# Fitting a helical minibinder to a Neisseria ArsR regulator

How does a binder cover a largely greasy helical surface while satisfying the polar groups scattered across it? Burying hydrocarbon is favorable, but taking water from a charge or a backbone carbonyl has a cost. That is the problem posed by this site on an ArsR family transcriptional regulator from Neisseria.

Target sequence: MMEDLFAKCNEAVAFLKLLANTNRLAVLCTLLDQRRNVTELAEMTGLPQAATSSQLALLREAGLVNCEVRHRERLYYIADGRVSETIQLLHMFFCVNDNNINDNISD

Starting minibinder, 85 residues: MSVIERVAEILWDIAEILKLLGSGDVSEETIEEMEYYLNRIKELAREIGEILGEEFEKNKKPLYEIFDILEEMIKEVKKLRAASQ

Computed backbone of the complex, before any changes:
Amino acid sequence: MMEDLFAKCNEAVAFLKLLANTNRLAVLCTLLDQRRNVTELAEMTGLPQAATSSQLALLREAGLVNCEVRHRERLYYIADGRVSETIQLLHMFFCVNDNNINDNISD
Amino acid sequence: MSVIERVAEILWDIAEILKLLGSGDVSEETIEEMEYYLNRIKELAREIGEILGEEFEKNKKPLYEIFDILEEMIKEVKKLRAASQ
Repeated sequence: MMEDLFAKCNEAVAFLKLLANTNRLAVLCTLLDQRRNVTELAEMTGLPQAATSSQLALLREAGLVNCEVRHRERLYYIADGRVSETIQLLHMFFCVNDNNINDNISD
Repeated sequence: MSVIERVAEILWDIAEILKLLGSGDVSEETIEEMEYYLNRIKELAREIGEILGEEFEKNKKPLYEIFDILEEMIKEVKKLRAASQ
């Protein structure tokens, strides 16, 4: 009982720490609805392409995203159902399925 | 600070509470630290509500259910401390 709680806590901590980053959240939000290459992700998030590539590499190493090669480009997608569910929950607080940097709801 | 930055901080603070819960430490200092993070999370959510207004109010229930769960888990640690005294 207590041991089960502690094990679940450690798993949840690792998962949440991977998501607790503004750049990673922005990238994951743009992947909710379709697979995208790094150029699209950088443009949609407003992040430099190098930073976008770094976040994708970290997320891929952790198993949260993956990529497929199609027509000589890499298309990234969310590979972990817990991520999809968590980001869908957080999307409700952003009000739209796009980058919510300093914007009001009225946009 | 933007809404997405506040959300990232909420996730971080939740992770800190869970880390402390997973430590098995029932000291008064640990309980106070968890309560500090819970209070921070509530303030961040209040600030998001000020920014988003009615849209946040419509959608906030699942977030506040998480806060209630964390608060109940902290209460269980307090019970364990009392039993170990």

All structures and outcomes here come from computation, not from an assay.

Binder helix 1 lies along the target's V13 to A26 stretch and reaches its L90 and F94, while helices 2 and 3 gather around target F93. Each mutant is made from, and compared with, the best design so far, called the parent.

## 1. E55Q

Binder E55, in helix 3, rests against target C95. What happens when its carboxylate becomes a neutral amide?

Result: Predicted affinity increases, and E55Q joins the parent. Q55 hydrogen-bonds to the backbone of target M92, plausibly because an amide offers a donor that glutamate lacks. Binder L11 also gains target L90, and binder V3 shifts from target F94 to F93.

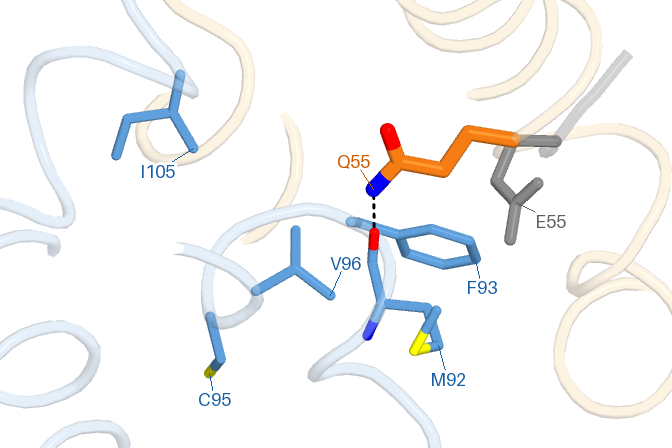
E55Q near target M92, F93 and C95, with the old side chain gray, the new one orange and target residues blue. Each close-up shows one of several predicted models, with close polar atoms joined by dashes; the description keeps to bonds found in a majority of the models.

## 2. P62N

Binder P62 touches target L89. Does helix 3 prefer asparagine here?

Result: The mutant is predicted to bind worse. N62 contacts target F93 instead, and binder Q55 loses its hydrogen bond. Proline's nonpolar ring probably suits the leucine better.

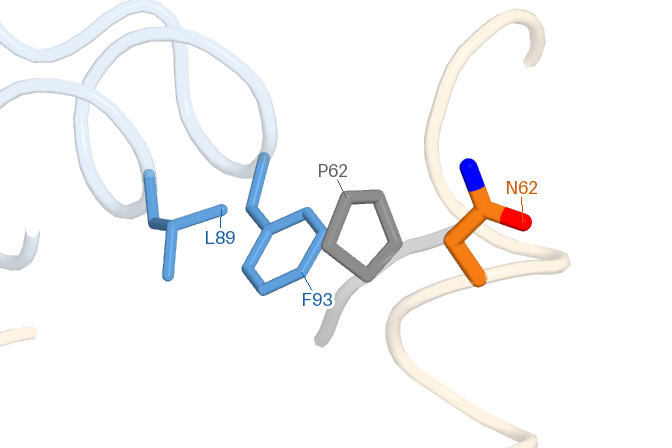
P62N beside target L89 and F93.

## 3. A8V/G22N

In binder helix 1, A8 sits against target A20 and N21, while G22 grazes target F6 and C9. What if both grow?

Result: Predicted affinity is far lower, and no reliable binding arrangement emerges. Crowding is plausible, but this pair cannot tell us which replacement is responsible.

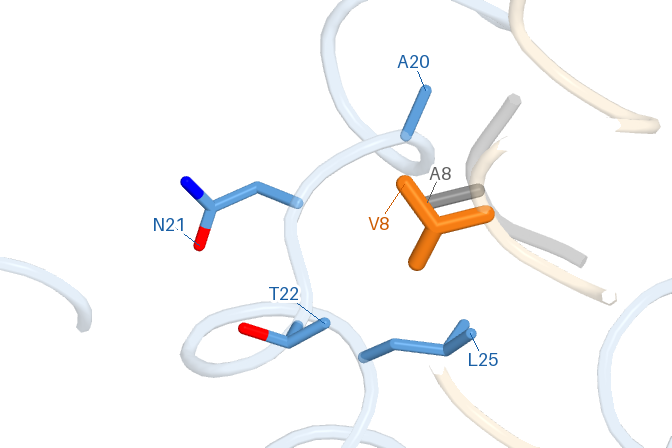
A8V with target A20, N21, T22 and L25.

## 4. A15V

Binder A15, in helix 1, nestles among target V13, L16 and K17. What do two more methyl groups do?

Result: They are predicted to impair binding severely, leaving the binder's placement uncertain. The likely reason is that the helices approach too closely to admit valine.

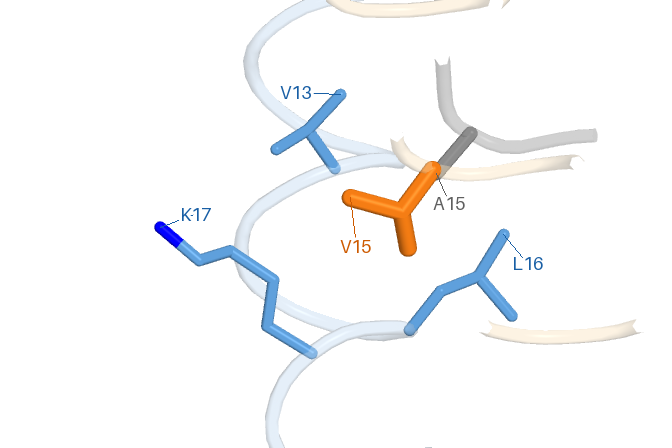
A15V among target V13, L16 and K17.

## 5. Q55F

Binder Q55 hydrogen-bonds to the backbone of target M92. How does an aromatic ring compare?

Result: The replacement is predicted to be harmless but brings no gain, so the parent keeps glutamine. F55 lies against target M92, suggesting that nonpolar contact can stand in for the hydrogen bond.

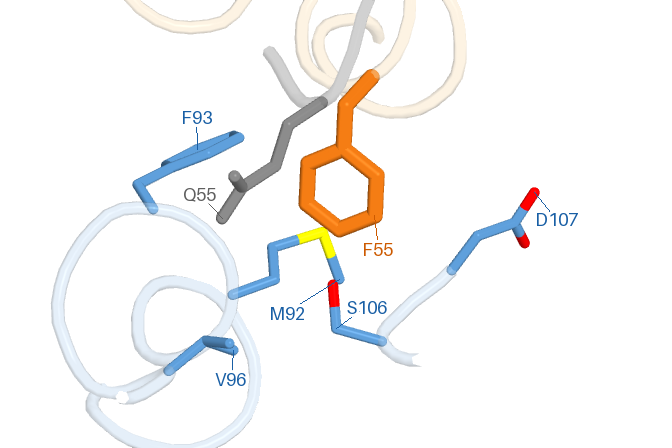
Q55F near target M92, F93 and V96.

## 6. R6Q/E16F

Binder R6 and E16, both in helix 1, form salt bridges with target D107 and K17, respectively. What follows when both become neutral?

Result: Predicted affinity decreases sharply. Neither new residue holds a target contact. Binder A8 loses target A20 and binder A15 loses target K17, although binder M73 gains target L5. The missing charge pairs probably matter, but their shares cannot be separated here.

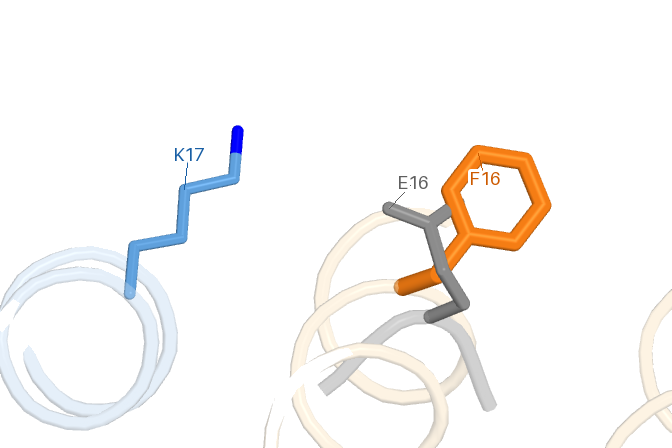
E16F beside target K17.

## 7. N59M

Binder N59, in helix 3, contacts target M92 and F93. How does methionine fare among these greasy neighbors?

Result: It is predicted to be very harmful. M59 keeps both contacts and adds target L89, while binder Q55 loses its hydrogen bond. Since Q55F gives up that bond harmlessly, the contacts do not explain so large a drop.

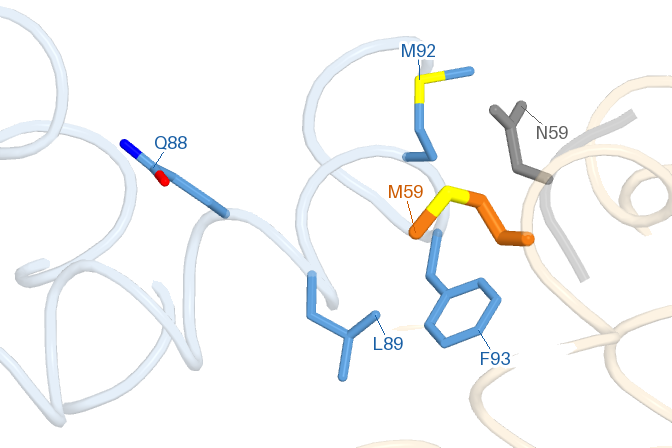
N59M with target Q88, L89, M92 and F93.

## 8. A15Q

Return to binder A15, surrounded by target V13, L16 and K17. What about a long, flexible glutamine?

Result: This mutant is predicted to bind much worse. Q15 retains target L16 and K17 but loses V13. Binder E16 loses its salt bridge, and binder A8 parts from target A20. As with valine, extra bulk seems to disturb the seating of the helix.

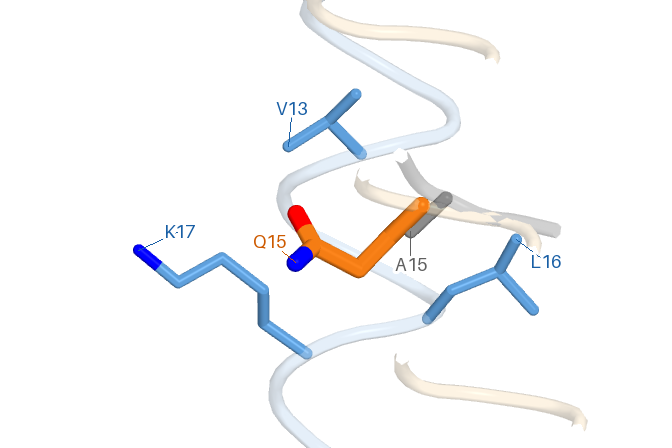
A15Q among target V13, L16 and K17.

## 9. F56W/P62K

In helix 3, binder F56 meets target F93 and binder P62 meets target L89. What do a larger ring and a positive charge bring?

Result: Predicted affinity is lower. Both new residues keep the same partners, so the contacts reveal neither a cause nor which replacement matters.

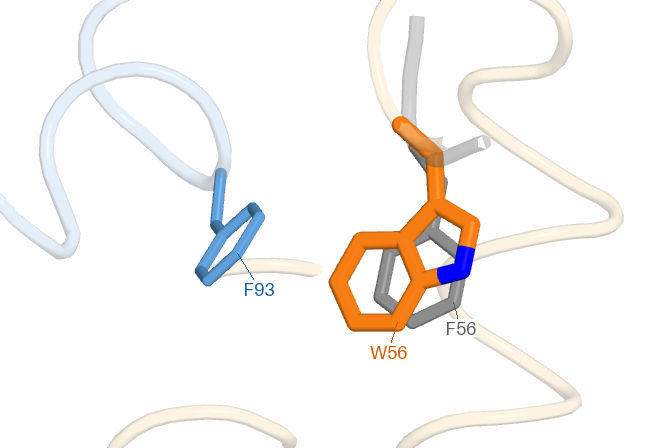
F56W beside target F93.

## 10. V3P

Binder V3, at the start of helix 1, leans on target F93. How does proline behave here?

Result: V3P is predicted to improve binding and is carried forward. P3 only brushes target F93 and F94, so added packing is an unlikely cause. Proline often suits a helix's first turn and may steady this one.

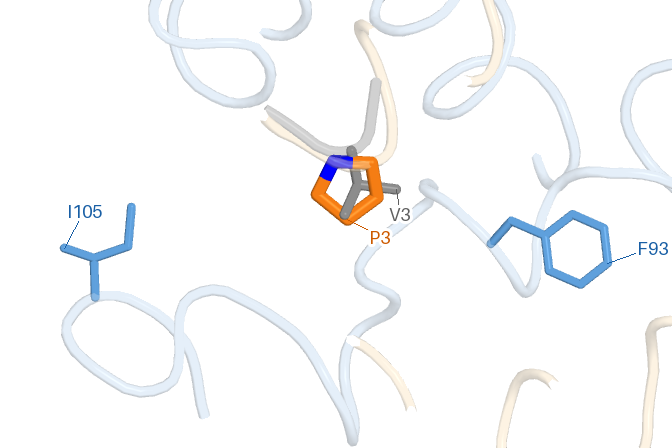
V3P near target F93 and I105.

## 11. W12E/L18D

On helix 1, binder W12 covers target K17 and A20, while binder L18 skims target C9, A12, V13 and L16. With that lysine nearby, what do two acids do?

Result: Predicted affinity decreases steeply, and the complex has no dependable geometry. Losing nonpolar surface and placing charge against greasy residues could both contribute, though neither replacement is tested alone.

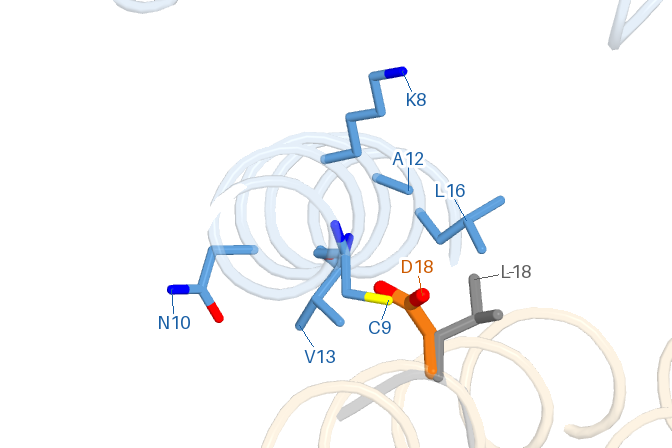
L18D, overlaid on the parent's pose, with target C9, A12, V13 and L16.

## 12. K42Y/I48L

In binder helix 2, K42 has no lasting target contact and I48 only just reaches target F93. Do such peripheral replacements register?

Result: The pair is predicted to be helpful, and both enter the parent. Y42 remains off the interface and L48 remains marginal, while binder K19 picks up target V13. A subtle adjustment of the bundle is possible, but neither replacement can take individual credit.

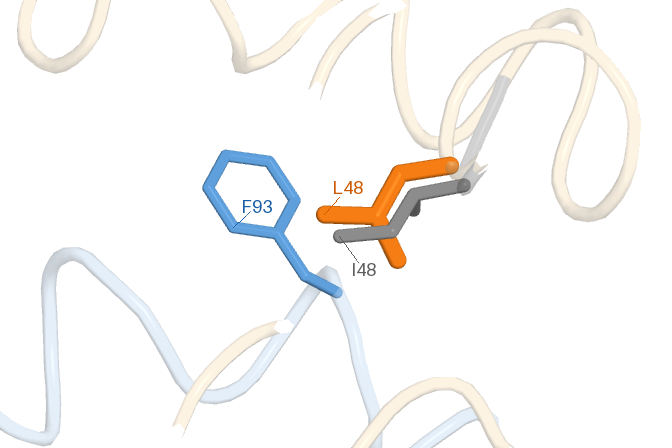
I48L near target F93.

## 13. P3F

In the current parent, binder P3 rests on target F94 and D107. What if it becomes aromatic too?

Result: Predicted affinity is much lower, with no trustworthy placement of the binder. Valine and proline both fit here, so phenylalanine may simply be too large.

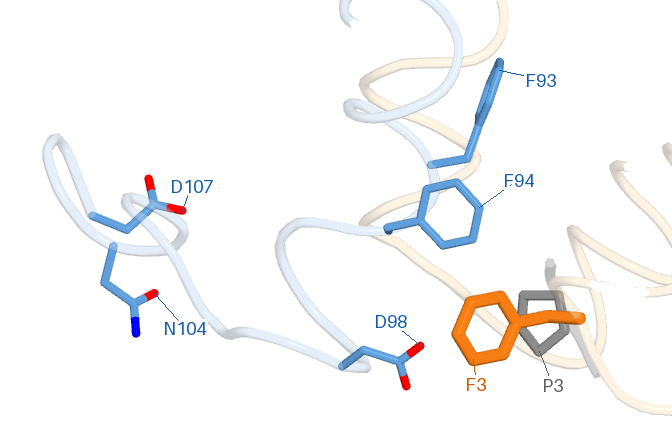
P3F near target F93, F94 and D107.

## 14. L18Y/P62H

Binder L18 lightly contacts target C9, A12, V13 and L16, and binder P62 touches target L89. How do aromatic rings fare at both positions?

Result: Together they are predicted to impair binding. Y18 settles against target C9, A12 and L16, and H62 keeps target L89, but binder A15 and K19 both lose target V13. Tyrosine may displace helix 1, or losing proline may be costly, as P62N suggests.

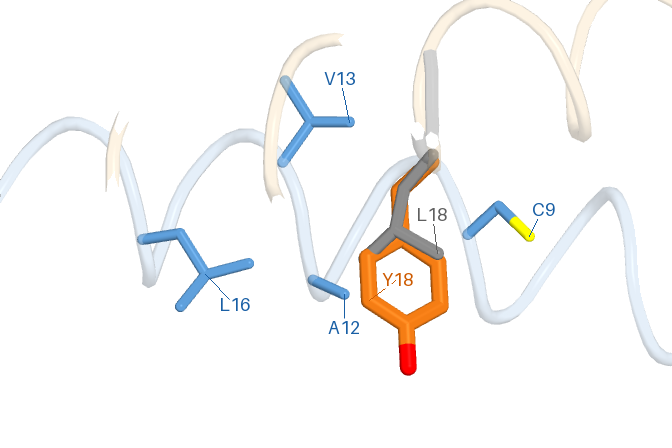
L18Y with target C9, A12, V13 and L16.

## 15. E16L

Binder E16 pairs with target K17. What does leucine, a good helix former, do in its place?

Result: The mutant is predicted to bind far worse. The leucine finds no stable partner, and binder A15 loses target K17. With binder R6 unchanged this time, the salt bridge at position 16 looks important in its own right.

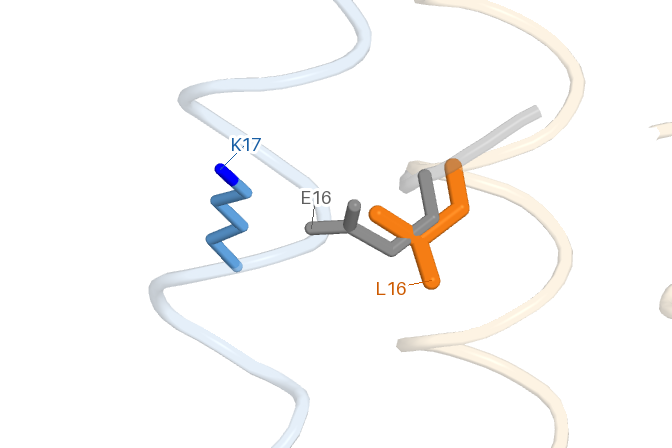
E16L beside target K17.

## 16. A8V

Binder A8 faces the target loop at A20 and N21. What does valine do when binder G22 is left alone?

Result: A8V alone is predicted to be very harmful. V8 keeps both partners and adds target T22, while binder V7 and Q55 gain target F93 and V96, respectively. However, binder E5 loses target T22 and binder K19 loses target V13. The branched side chain probably wedges the helix out of position.

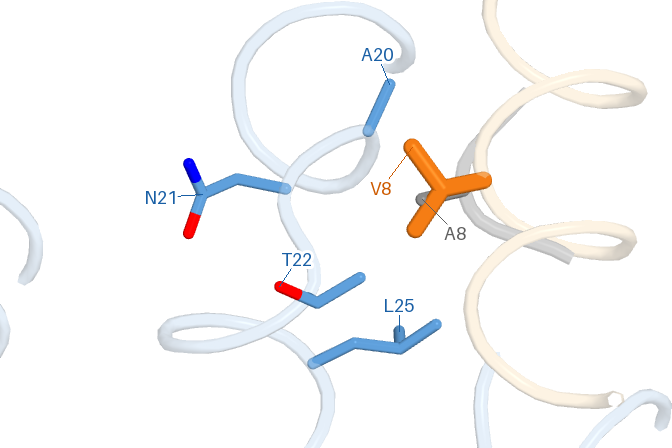
A8V against target A20, N21, T22 and L25.

## 17. A15P/Q55R

Binder A15 contacts target V13, L16 and K17, and binder Q55 now rests against target M92. What comes of pairing a compact ring with a long cation?

Result: Predicted affinity decreases greatly. P15 keeps alanine's partners, and R55 hydrogen-bonds to the backbone of target M92 and N100 while touching M92 and I101. Binder W12 gains a backbone hydrogen bond to target K17, but binder V7 loses target L90. A mid-helix proline at a tight spot is the likelier cause, though it is not isolated.

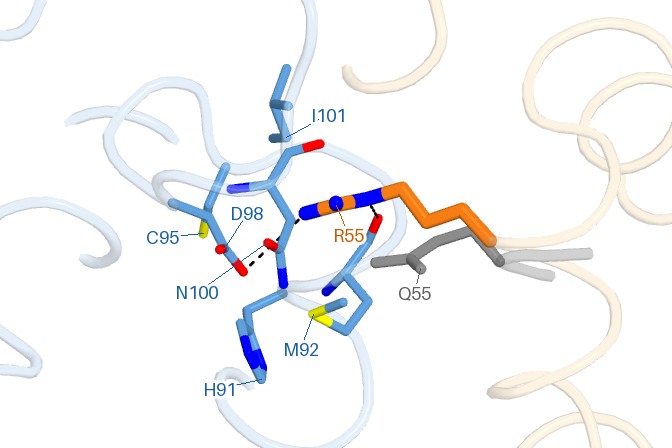
Q55R with target M92, N100 and I101.

## What the target wants

The best design is mutant 12, which carries V3P/K42Y/I48L/E55Q. Its predicted affinity is far higher than the starting design's, and its interface is modelled with confidence.

Final sequence: MSPIERVAEILWDIAEILKLLGSGDVSEETIEEMEYYLNRIYELARELGEILGEQFEKNKKPLYEIFDILEEMIKEVKKLRAASQ

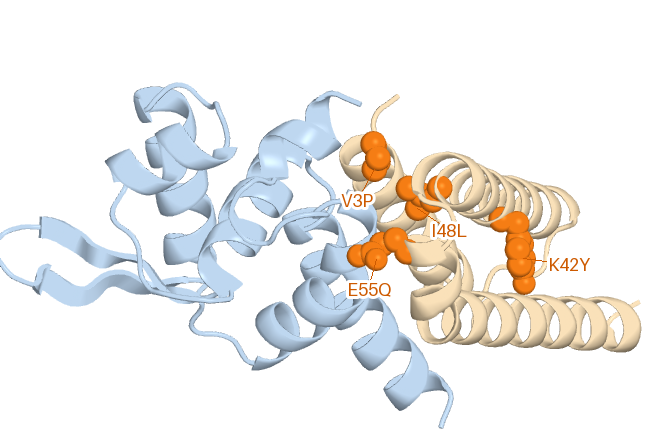
The final complex, with the target pale blue, the binder pale orange and the replaced side chains as orange spheres.

The predictions favor a closely seated helix 1. Binder I4, V7, L11, W12 and I14 supply its nonpolar face, alanines at 8 and 15 permit a close approach, and glutamate at 16 pairs with target K17. Proline suits binder position 3.

Around target F93, the predictions favor keeping hydrophobic binder L52, F56 and L63, along with N59, and P62 against target L89. Neutral glutamine or phenylalanine serves at binder position 55, while Y42 and L48 are supported only as a pair.

They argue against enlarging binder positions 8 or 15, removing the acid at 16, placing phenylalanine at 3 or methionine at 59, and making 12 and 18 acidic together. On this surface, added contacts do not reliably raise predicted affinity.